# Side-chain swaps in a minibinder against SseB

The starting design was a helical minibinder of 94 residues, modelled against surface loops and helices of SseB, a thiosulfate sulfurtransferase from Bacillales. All structures and outcomes here are computed predictions, untested by experiment.

Target sequence: MSLIIEKEELLPLLNSNDIRICDCRFQLGTPDAGYKAYKKDHISGAVYFDLEKDLSGQVKKHGGRHPLPDLETIKGKLESDGITNDTVLIAYDGGEGSFASRFAWLLSYLGHRKVFVLNGGYRAWRDAGYPIDSNQTNYVPAEYHIDLNESVFASFQTVKNYTMNRPDDVILIDSRESKRYEGIEEPIDKKAGHIPGAVNKVWTNVLENGYFKKKEDLQSNFTGIGNDNEIIVYCGSGVTASPNYIALKEAGFKDVKIYIGSFSDWISYDDNPIE

Starting design: MSRYHGGLPNVEELTKEEAIELVRQFLEYLMQYYSEDIRKLARKAMKLLEEENFKELAEVFAKARALAGEAEAQSSFKFVSDIIEVLKERYGGQ

The predicted pose of the binder on its target:
């Protein structure tokens, strides 16, 4: 079951009442930039989802820099955009893959089954000359029911238990840049290194020019991981683990979870070990 | 082409005030989350932004970007760097 849709597949669906296109364009550190871009133009019919206001909750002492949103808040946003449990959701960003993937993972966690990332993002859509528009479509509010899918979520405690017990059938993946994983550069988090036992699979390696790589190349990227492994993916703040989650599912791995709090949550506890 | 940001606002279409505000937001983000060496550069950059000294702002921001290396906000550093270059080109001699 693919979590990726191509622009050529989406194009004939634009006027369907059964879909909702979700613009997730964002830039860390300039939180207004995505919405400004959305207001200027977007894929016809798209609604805007903000990484920090809609897809994330408040930053606290623990939980990382992009923790899960309050469930009633994200439920309310989905309902105000006319989204039901049966709506086919298609998320896009500018082609980075990370923001649309965060949306797709979060909706999977909420129990939504029909969510896709638009391959190539807005850049590919616009470069193809496909329909765009500047209108903010108002949808009739709908009713949405959250049914949490715990099979895609790894809590802090799950990861803590992994580091203490080191079961052979669990693989912990650090999606961050290699110099941060290695502890050579750490310009953001106060402690350098990685969660003990984690292997490094840099998230940008699953994408090429804004497109997710083909299945065979994704399988090659994850050589050494067994199909029966439980796989837990993390990054710095809980955003860039999401492209690895999508890529692992596309490669055919069945048991993939994100530790959303990621390294920023891990190091918020003074006594947690670091490698 | 170097200033094209995947469907984000075209930096060349920003008003001066919009450009300054986006730069300010990013400098505040650096001061909130980044290491002390980068925070020092961000504070210097903020002062240069307020003075509209875009030539020196571009130089100080480039140092911060180099120190950030492979940090998770690399695309944001490029976006803001391009905004600063537009500010420098249009208003830096005034």
């Amino acid at each position: 079951m693919s979590l990726i849709i191509e622009k050529e597949e989406l194009l004939p669906l634009l006027n369907s009442n059964d879909i909702r296109i979700c613009d997730c364009r964002f830039q860390l550190g300039t939180p207004d930039a995505g919405y400004k871009a959305y207001k200027k133009d977007h894929i016809s019919g798209a609604v805007y989802f903000d990484l920090e206001k809609d897809l994330s909750g408040q930053v606290k002492k623990h939980g990382g820099r992009h923790p899960l949103p309050d469930l009633e808040t994200i439920k309310g946003k989905l309902e105000s955009d006319g989204i039901t449990n049966d709506t086919v959701l298609i998320a896009y960003d500018g082609g980075e893959g990370s923001f649309a993937s965060r949306f797709a993972w979060l909706l999977s966690y909420l129990g939504h089954r029909k969510v896709f990332v638009l391959n190539g993002g807005y850049r590919a859509w616009r470069d193809a000359g496909y329909p765009i528009d500047s209108n903010q479509t108002n949808y009739v509010p709908a009713e949405y029911h959250i049914d949490l899918n715990e099979s895609v979520f790894a809590s802090f405690q799950t990861v803590k238990n992994y580091t203490m017990n080191r079961p052979d059938d669990v693989i912990l993946i650090d999606s961050r840049e290699s110099k941060r994983y290695e502890g050579i550069e750490e310009p953001i988090d106060k402690k350098a290194g990685h969660i003990p036992g984690a292997v490094n699979k840099v998230w940008t390696n699953v994408l090429e020019n804004g497109y997710f790589k083909k299945k065979e190349d994704l399988q090659s990227n994850f050589t050494g991981i067994g199909n029966d492994n439980e796989i837990i993916v993390y990054c710095g703040s809980g955003v860039t683990a999401s492209p690895n989650y999508i890529a692992l599912k596309e490669a055919g791995f069945k048991d993939v979870k994100i530790y959303i709090g990621s390294f920023s949550d891990w190091i918020s506890y003074d006594d947690n070990p670091i490698e | 082409m170097s200033r094209y940001h995947g469907g984000l606002p075209n930096v060349e279409e920003l008003t001066k005030e919009e450009a300054i505000e986006l730069v300010r937001q990013f400098l505040e983000y650096l001061m909130q989350y980044y290491s002390e060496d980068i925070r020092k550069l961000a504070r210097k950059a903020m002062k240069l932004l307020e003075e509209e000294n875009f030539k020196e702002l571009a130089e100080v921001f480039a140092k911060a970007r180099a120190l950030a290396g492979e940090a998770e906000a690399q695309s944001s550093f490029k976006f803001v760097s391009d905004i600063i270059e537009v500010l420098k080109e249009r208003y830096g001699g005034q």

The binder's N-terminal loop and first helix lay along the target from Arg25 to Lys40, and its fourth helix met the same stretch at Gln27, Leu28 and Ala33. Loops between the binder's helices covered a second target patch, Pro187 and Ile188. Each candidate was compared with its parent, the best design up to that point.

## The Pro187 patch and the Gly29 loop of the target

Lysine in place of the binder's Ser35, in the loop after helix 1, was predicted to be beneficial. Serine had rested against target Pro187, sharing a backbone hydrogen bond with it. Lysine kept both contacts, lay along target Glu186 and hydrogen-bonded to the backbones of Glu186 and Asp189. Its length probably brought those carbonyls within reach, and the swap was carried forward.

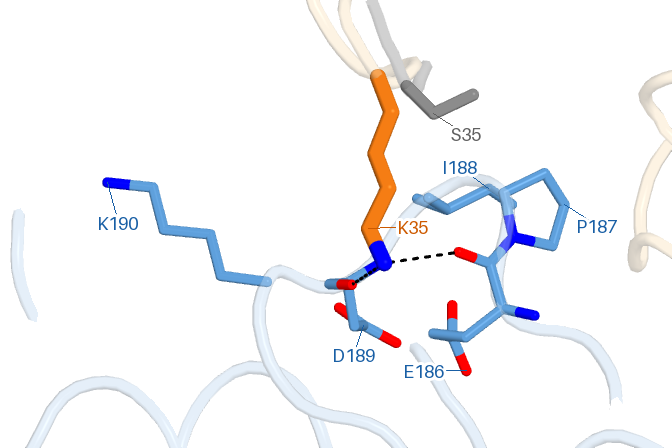
Lysine (orange) in place of Ser35 (gray), with target residues Glu186 to Lys190 in blue. The close-ups each come from a single predicted structure, whose polar contacts are dashed; the discussion ignores those that don't recur across predictions.

Glutamine in place of Tyr29, in helix 1, was predicted to destabilize the complex severely. The tyrosine had covered target Gly29, whereas this candidate could not be placed reliably. Glycine leaves its backbone exposed, which may suit a flat ring better than a flexible amide.

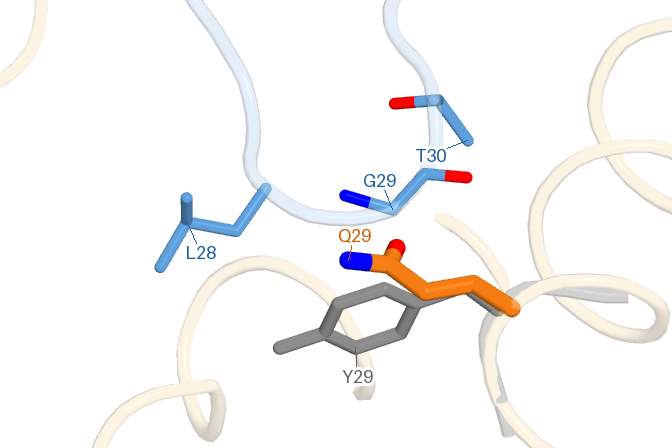
Glutamine in place of Tyr29, overlaid on the parent's pose beside target Leu28, Gly29 and Thr30.

Aspartate in place of Tyr4, with glycine in place of Ser76, was predicted to stabilize the complex. In the N-terminal loop, Asp4 formed a salt bridge with target Arg123, where tyrosine had only packed. In helix 4, Gly76 gave up serine's bond to target Leu28 and held Gln27 through its own backbone. The charge pair was a plausible source of the gain, although neither swap was tested alone. Both passed into the new parent.

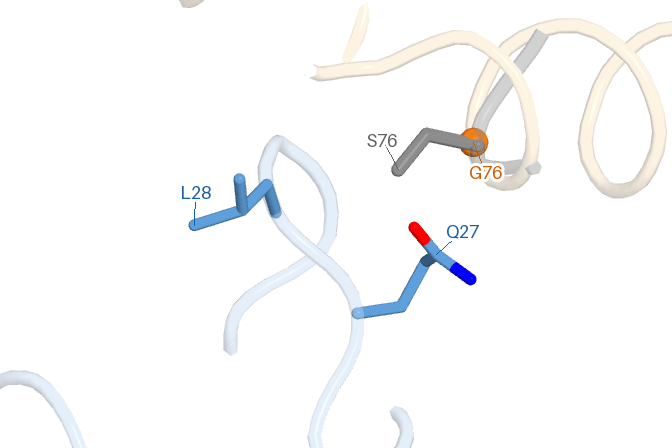
Glycine in place of Ser76, beside target Gln27 and Leu28.

## Along the target helix bearing Lys36

A candidate with asparagine in place of Gly6 and arginine in place of Glu18 was predicted to be strongly deleterious. Asn6 gave the N-terminal loop new contacts with target Gly94 and Glu96. In helix 1, however, Arg18 lost glutamate's salt bridge to target Lys36, and the binder's Pro9 and Leu22 came away from target Ala33. Setting one positive charge against another may have loosened this patch.

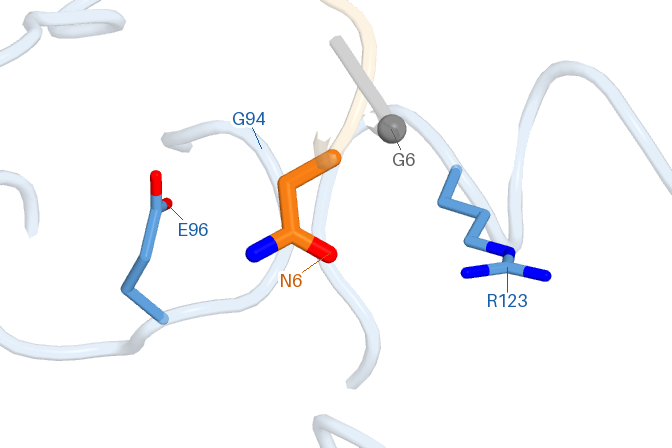
Asparagine in place of Gly6, with target Gly94, Glu96 and Arg123.

Tyrosines in place of both Asp4 and Glu18 were predicted to destabilize the complex greatly. No dependable binding geometry emerged. The likeliest cause was the removal of the acids that had paired with target Arg123 and Lys36.

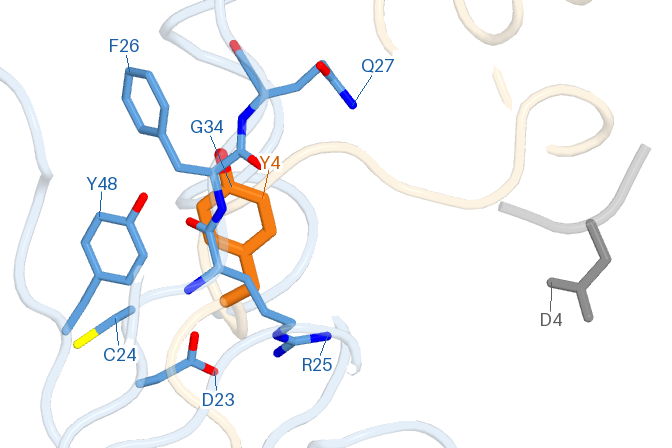
Tyrosine in place of Asp4, superimposed on the parent's pose, with target Asp23 to Gln27, Gly34 and Tyr48.

With phenylalanine in place of Pro9 and methionine in place of Leu22, the predicted effect was neutral. From the N-terminal loop, Phe9 covered target Ala33, Lys36 and Ala37, just as proline had. In helix 1, Met22 stayed on target Ala33 and traded Thr30 for Lys36. One nonpolar covering apparently served as well as another, and the parent was retained.

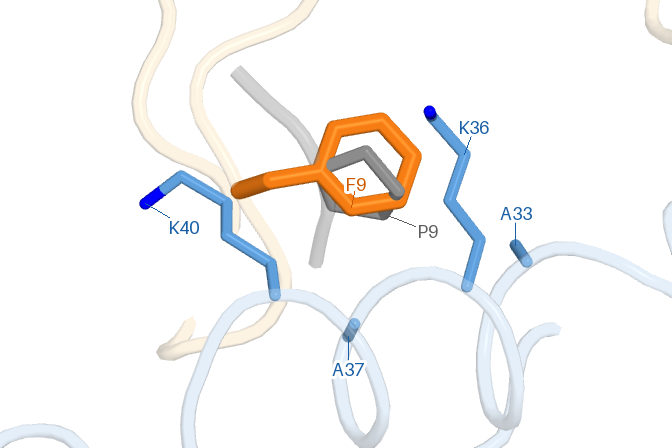
Phenylalanine in place of Pro9, near target Ala33, Lys36, Ala37 and Lys40.

Leucine in place of Pro9, with proline in place of Glu70, was also predicted to be neutral and was not kept. Leu9 touched the same target residues as proline. In the loop before helix 4, Pro70 packed against target Glu185, removing a like-charge pairing but also a backbone hydrogen bond, while binder Glu72 lost its salt bridge to target Arg65. Gains and losses may have cancelled.

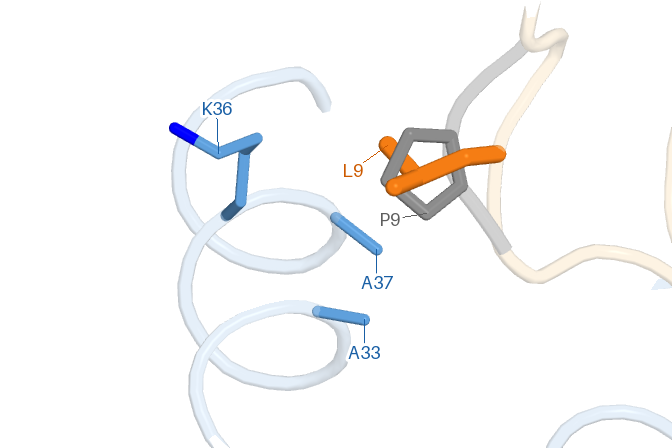
Leucine in place of Pro9, with target Ala33, Lys36 and Ala37.

Glutamate in place of Leu22 was predicted to be deleterious. It gained a salt bridge to target Lys36, but binder Glu18 lost its own. Glu22 also gave up leucine's contact with target Ala33 and sat near the acidic Asp32. The new bridge thus seemed only to replace an old one, at the price of packing and some repulsion.

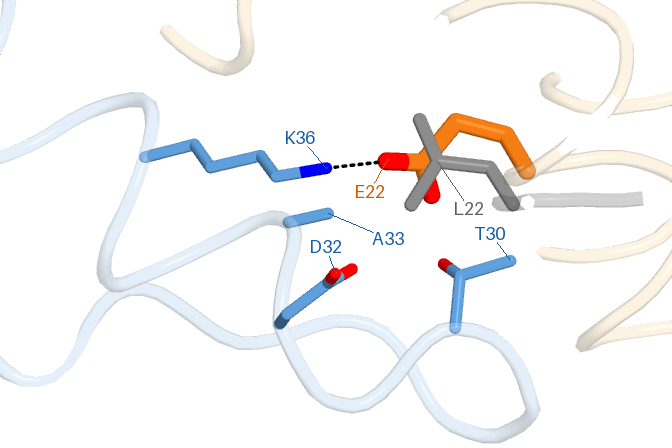
Glutamate in place of Leu22, among target Thr30, Asp32, Ala33 and Lys36.

Further along helix 1, lysine in place of Gln25 and arginine in place of Phe26 were predicted to destabilize the complex markedly. Lys25 exchanged glutamine's hydrogen bonds to target Asp32 for a salt bridge. Arg26 bonded to the backbone of target Leu28, but lost phenylalanine's backbone bond with Gly29 and its packing against Thr30. Close fit may have mattered more here than complementary charge.

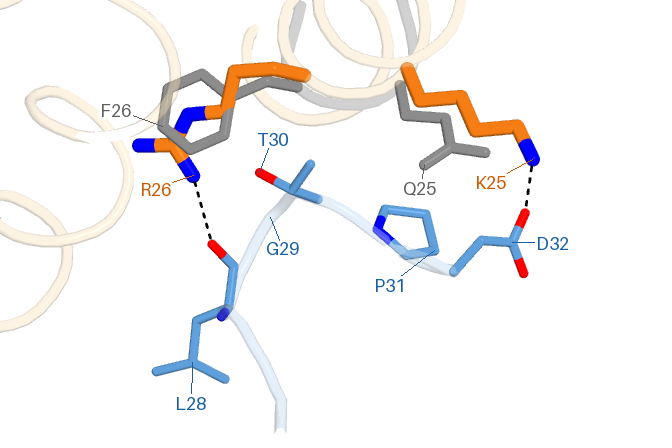
Lysine in place of Gln25 and arginine in place of Phe26, along target Leu28 to Asp32.

## Around the binder's N-terminal loop

Aspartate in place of Gly7, paired with tyrosine in place of Gln25, was predicted to be highly deleterious. Asp7 formed a salt bridge to target Arg25, replacing glycine's backbone hydrogen bond, while nearby binder Pro9 lost its packing on the target helix. Tyr25 still touched target Pro31 but no longer bonded to Asp32. Either disturbance could have outweighed the added charge pair.

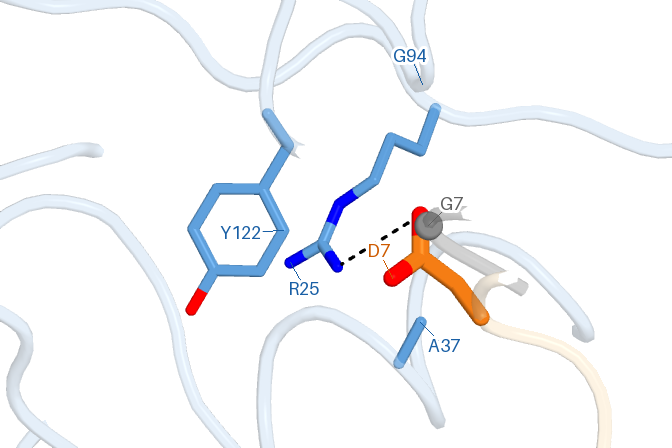
Aspartate in place of Gly7, with target Arg25, Ala37, Gly94 and Tyr122.

Leucine in place of Pro9, this time with asparagine in place of Ala71, was predicted to be beneficial. Leu9 kept proline's partners, and binder Leu8 now reached target Ala37. In the loop before helix 4, Asn71 stayed on target Ile188 but left Pro187, which binder Ile38 picked up. These small shifts did not clearly explain the gain or assign it to either swap. Both were carried forward.

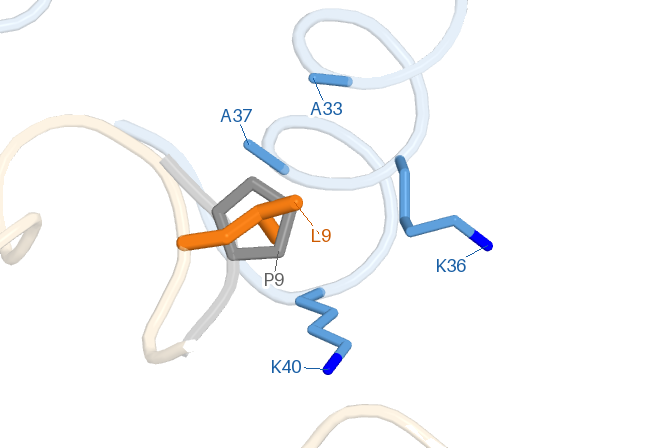
Leucine in place of Pro9, facing target Ala33, Lys36, Ala37 and Lys40.

For lysine in place of Leu8 and valine in place of Leu14, the prediction was a large destabilization. Leu8 had nestled against target Gln27, Ala33 and Ala37, which lysine abandoned to pair with target Glu96. Binder position 14 had little contact with either side chain, so the vacated, largely nonpolar site was the likelier cause.

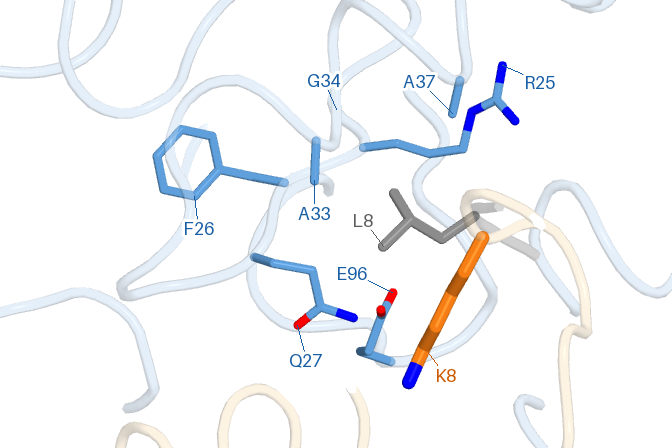
Lysine in place of Leu8, with target residues including Gln27, Ala33, Ala37 and Glu96.

Tyrosine in place of Asp4 and tryptophan in place of Leu8 were together predicted to be neutral. Trp8 kept leucine's contacts and spread onto target Arg25, Phe26 and Gly34. Tyr4 traded the salt bridge with target Arg123 for a hydrogen bond to Arg126. Broader packing may have offset the lost charge pair, and the parent stood.

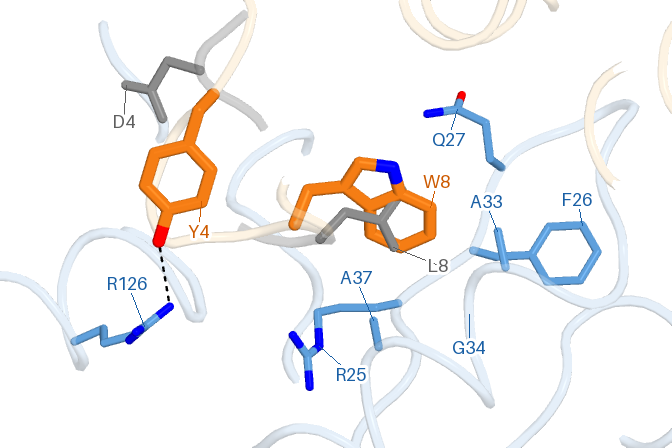
Tryptophan in place of Leu8 and tyrosine in place of Asp4, with target residues including Arg25, Phe26, Ala33 and Arg126.

## Helix 4 and the binder's loops

Aspartate in place of Glu13, with serine in place of Gly76, was predicted to leave stability essentially unchanged. In the N-terminal loop, Asp13 made a salt bridge to target Lys40, which the parent's glutamate had only grazed. Ser76 bonded to target Gln27 and regained the backbone of Leu28. The contacts did not explain the lack of benefit, and neither swap was kept.

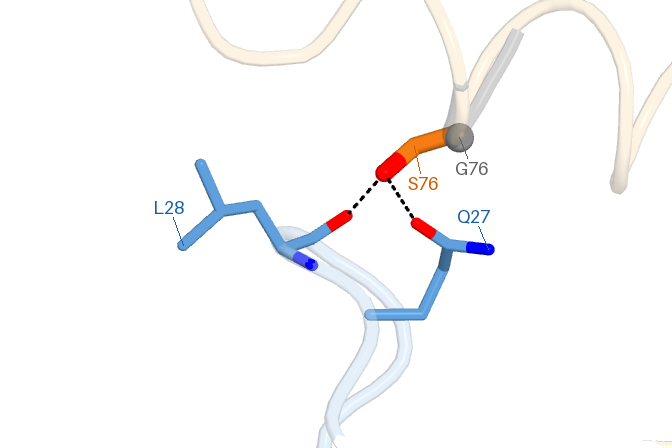
Serine in place of Gly76, next to target Gln27 and Leu28.

In helix 4, arginine in place of Gly76 and isoleucine in place of Phe79 were predicted to be severely deleterious. The candidate's position on the target became uncertain. Gly76 had sat close to target Gln27, and Phe79 had spanned Gln27, Thr30 and Ala33. Arginine may have been too large, or isoleucine too short to replace the ring.

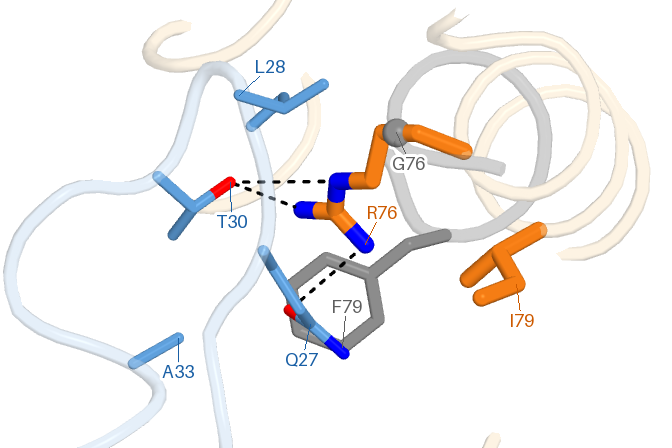
Arginine in place of Gly76 and isoleucine in place of Phe79, overlaid on the parent's pose near target Gln27, Leu28, Thr30 and Ala33.

Phenylalanine in place of Tyr33 and histidine in place of Glu70 had a neutral predicted effect and were not adopted. In helix 1, Phe33 lay against target Arg65 as tyrosine had, suggesting that the hydroxyl was dispensable. His70 kept glutamate's contact with target Glu177 and added hydrogen bonds to Glu185, with no evident net gain.

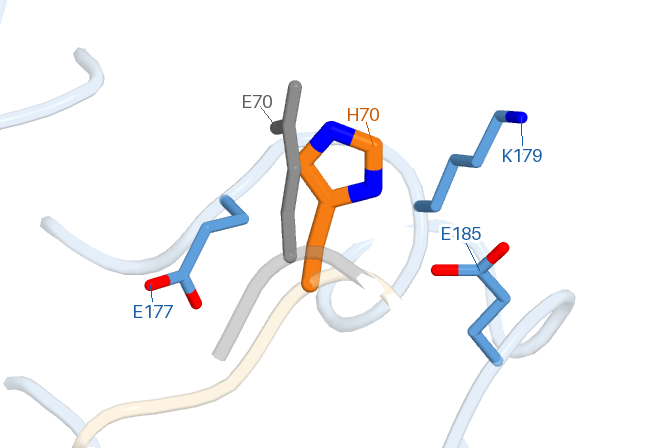
Histidine in place of Glu70, beside target Glu177, Lys179 and Glu185.

Tryptophan in place of Leu9, with serine in place of Ala68, was predicted to destabilize the complex sharply. Ser68, in helix 3, remained at the fringe of the interface. Trp9 exchanged packing on target Ala33 for a bond to its backbone and extended to Lys40. Meanwhile binder Leu8 lost target Ala37, and binder Glu18 lost target Lys36, suggesting that the bulky indole crowded its neighbours.

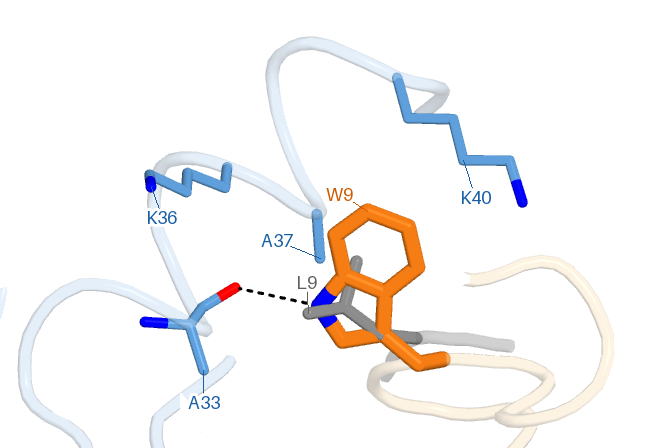
Tryptophan in place of Leu9, against target Ala33, Lys36, Ala37 and Lys40.

## The whole interface

The best design differed from the start by Asp4, Leu9, Lys35, Asn71 and Gly76. Together these swaps were predicted to be strongly beneficial, and the interface was modelled with confidence.

Final design: MSRDHGGLLNVEELTKEEAIELVRQFLEYLMQYYKEDIRKLARKAMKLLEEENFKELAEVFAKARALAGENEAQSGFKFVSDIIEVLKERYGGQ

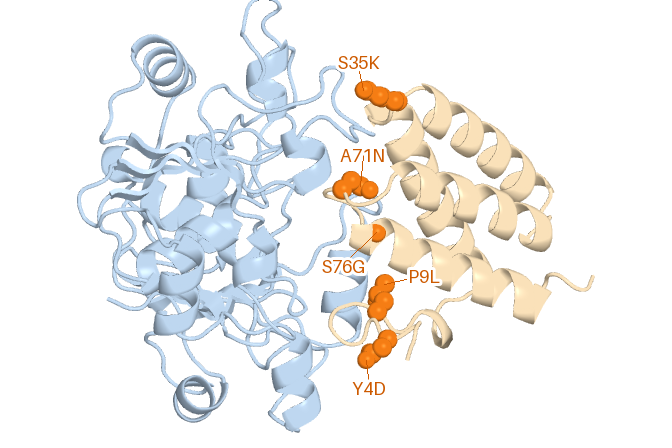
The final complex, with the target in pale blue, the binder in pale orange and the side chains changed from the start as orange spheres.

The predictions favored nonpolar side chains at binder positions 8, 9, 22 and 79, gathered around target Ala33, and acids at positions 4 and 18, facing target Arg123 and Lys36. In helix 1 they favored aromatic rings at positions 26 and 29 over target Gly29, and glutamine at position 25 to bond with target Asp32. Position 76 suited a small residue, either glycine or serine. At the second patch, binder Lys35 reached the target backbone, binder Tyr34, Ile38 and Asn71 covered target Pro187 and Ile188, and binder Glu72, which was never varied, paired with target Arg65 and Arg180.

The same predictions argued against charge at binder positions 8 and 22, loss of the acid at 18 or the ring at 29, tryptophan at 9 and arginine at 76, although most of these warnings came from paired swaps. New salt bridges did not rescue candidates that had lost packing or hydrogen bonds along the target between Gln27 and Ala37.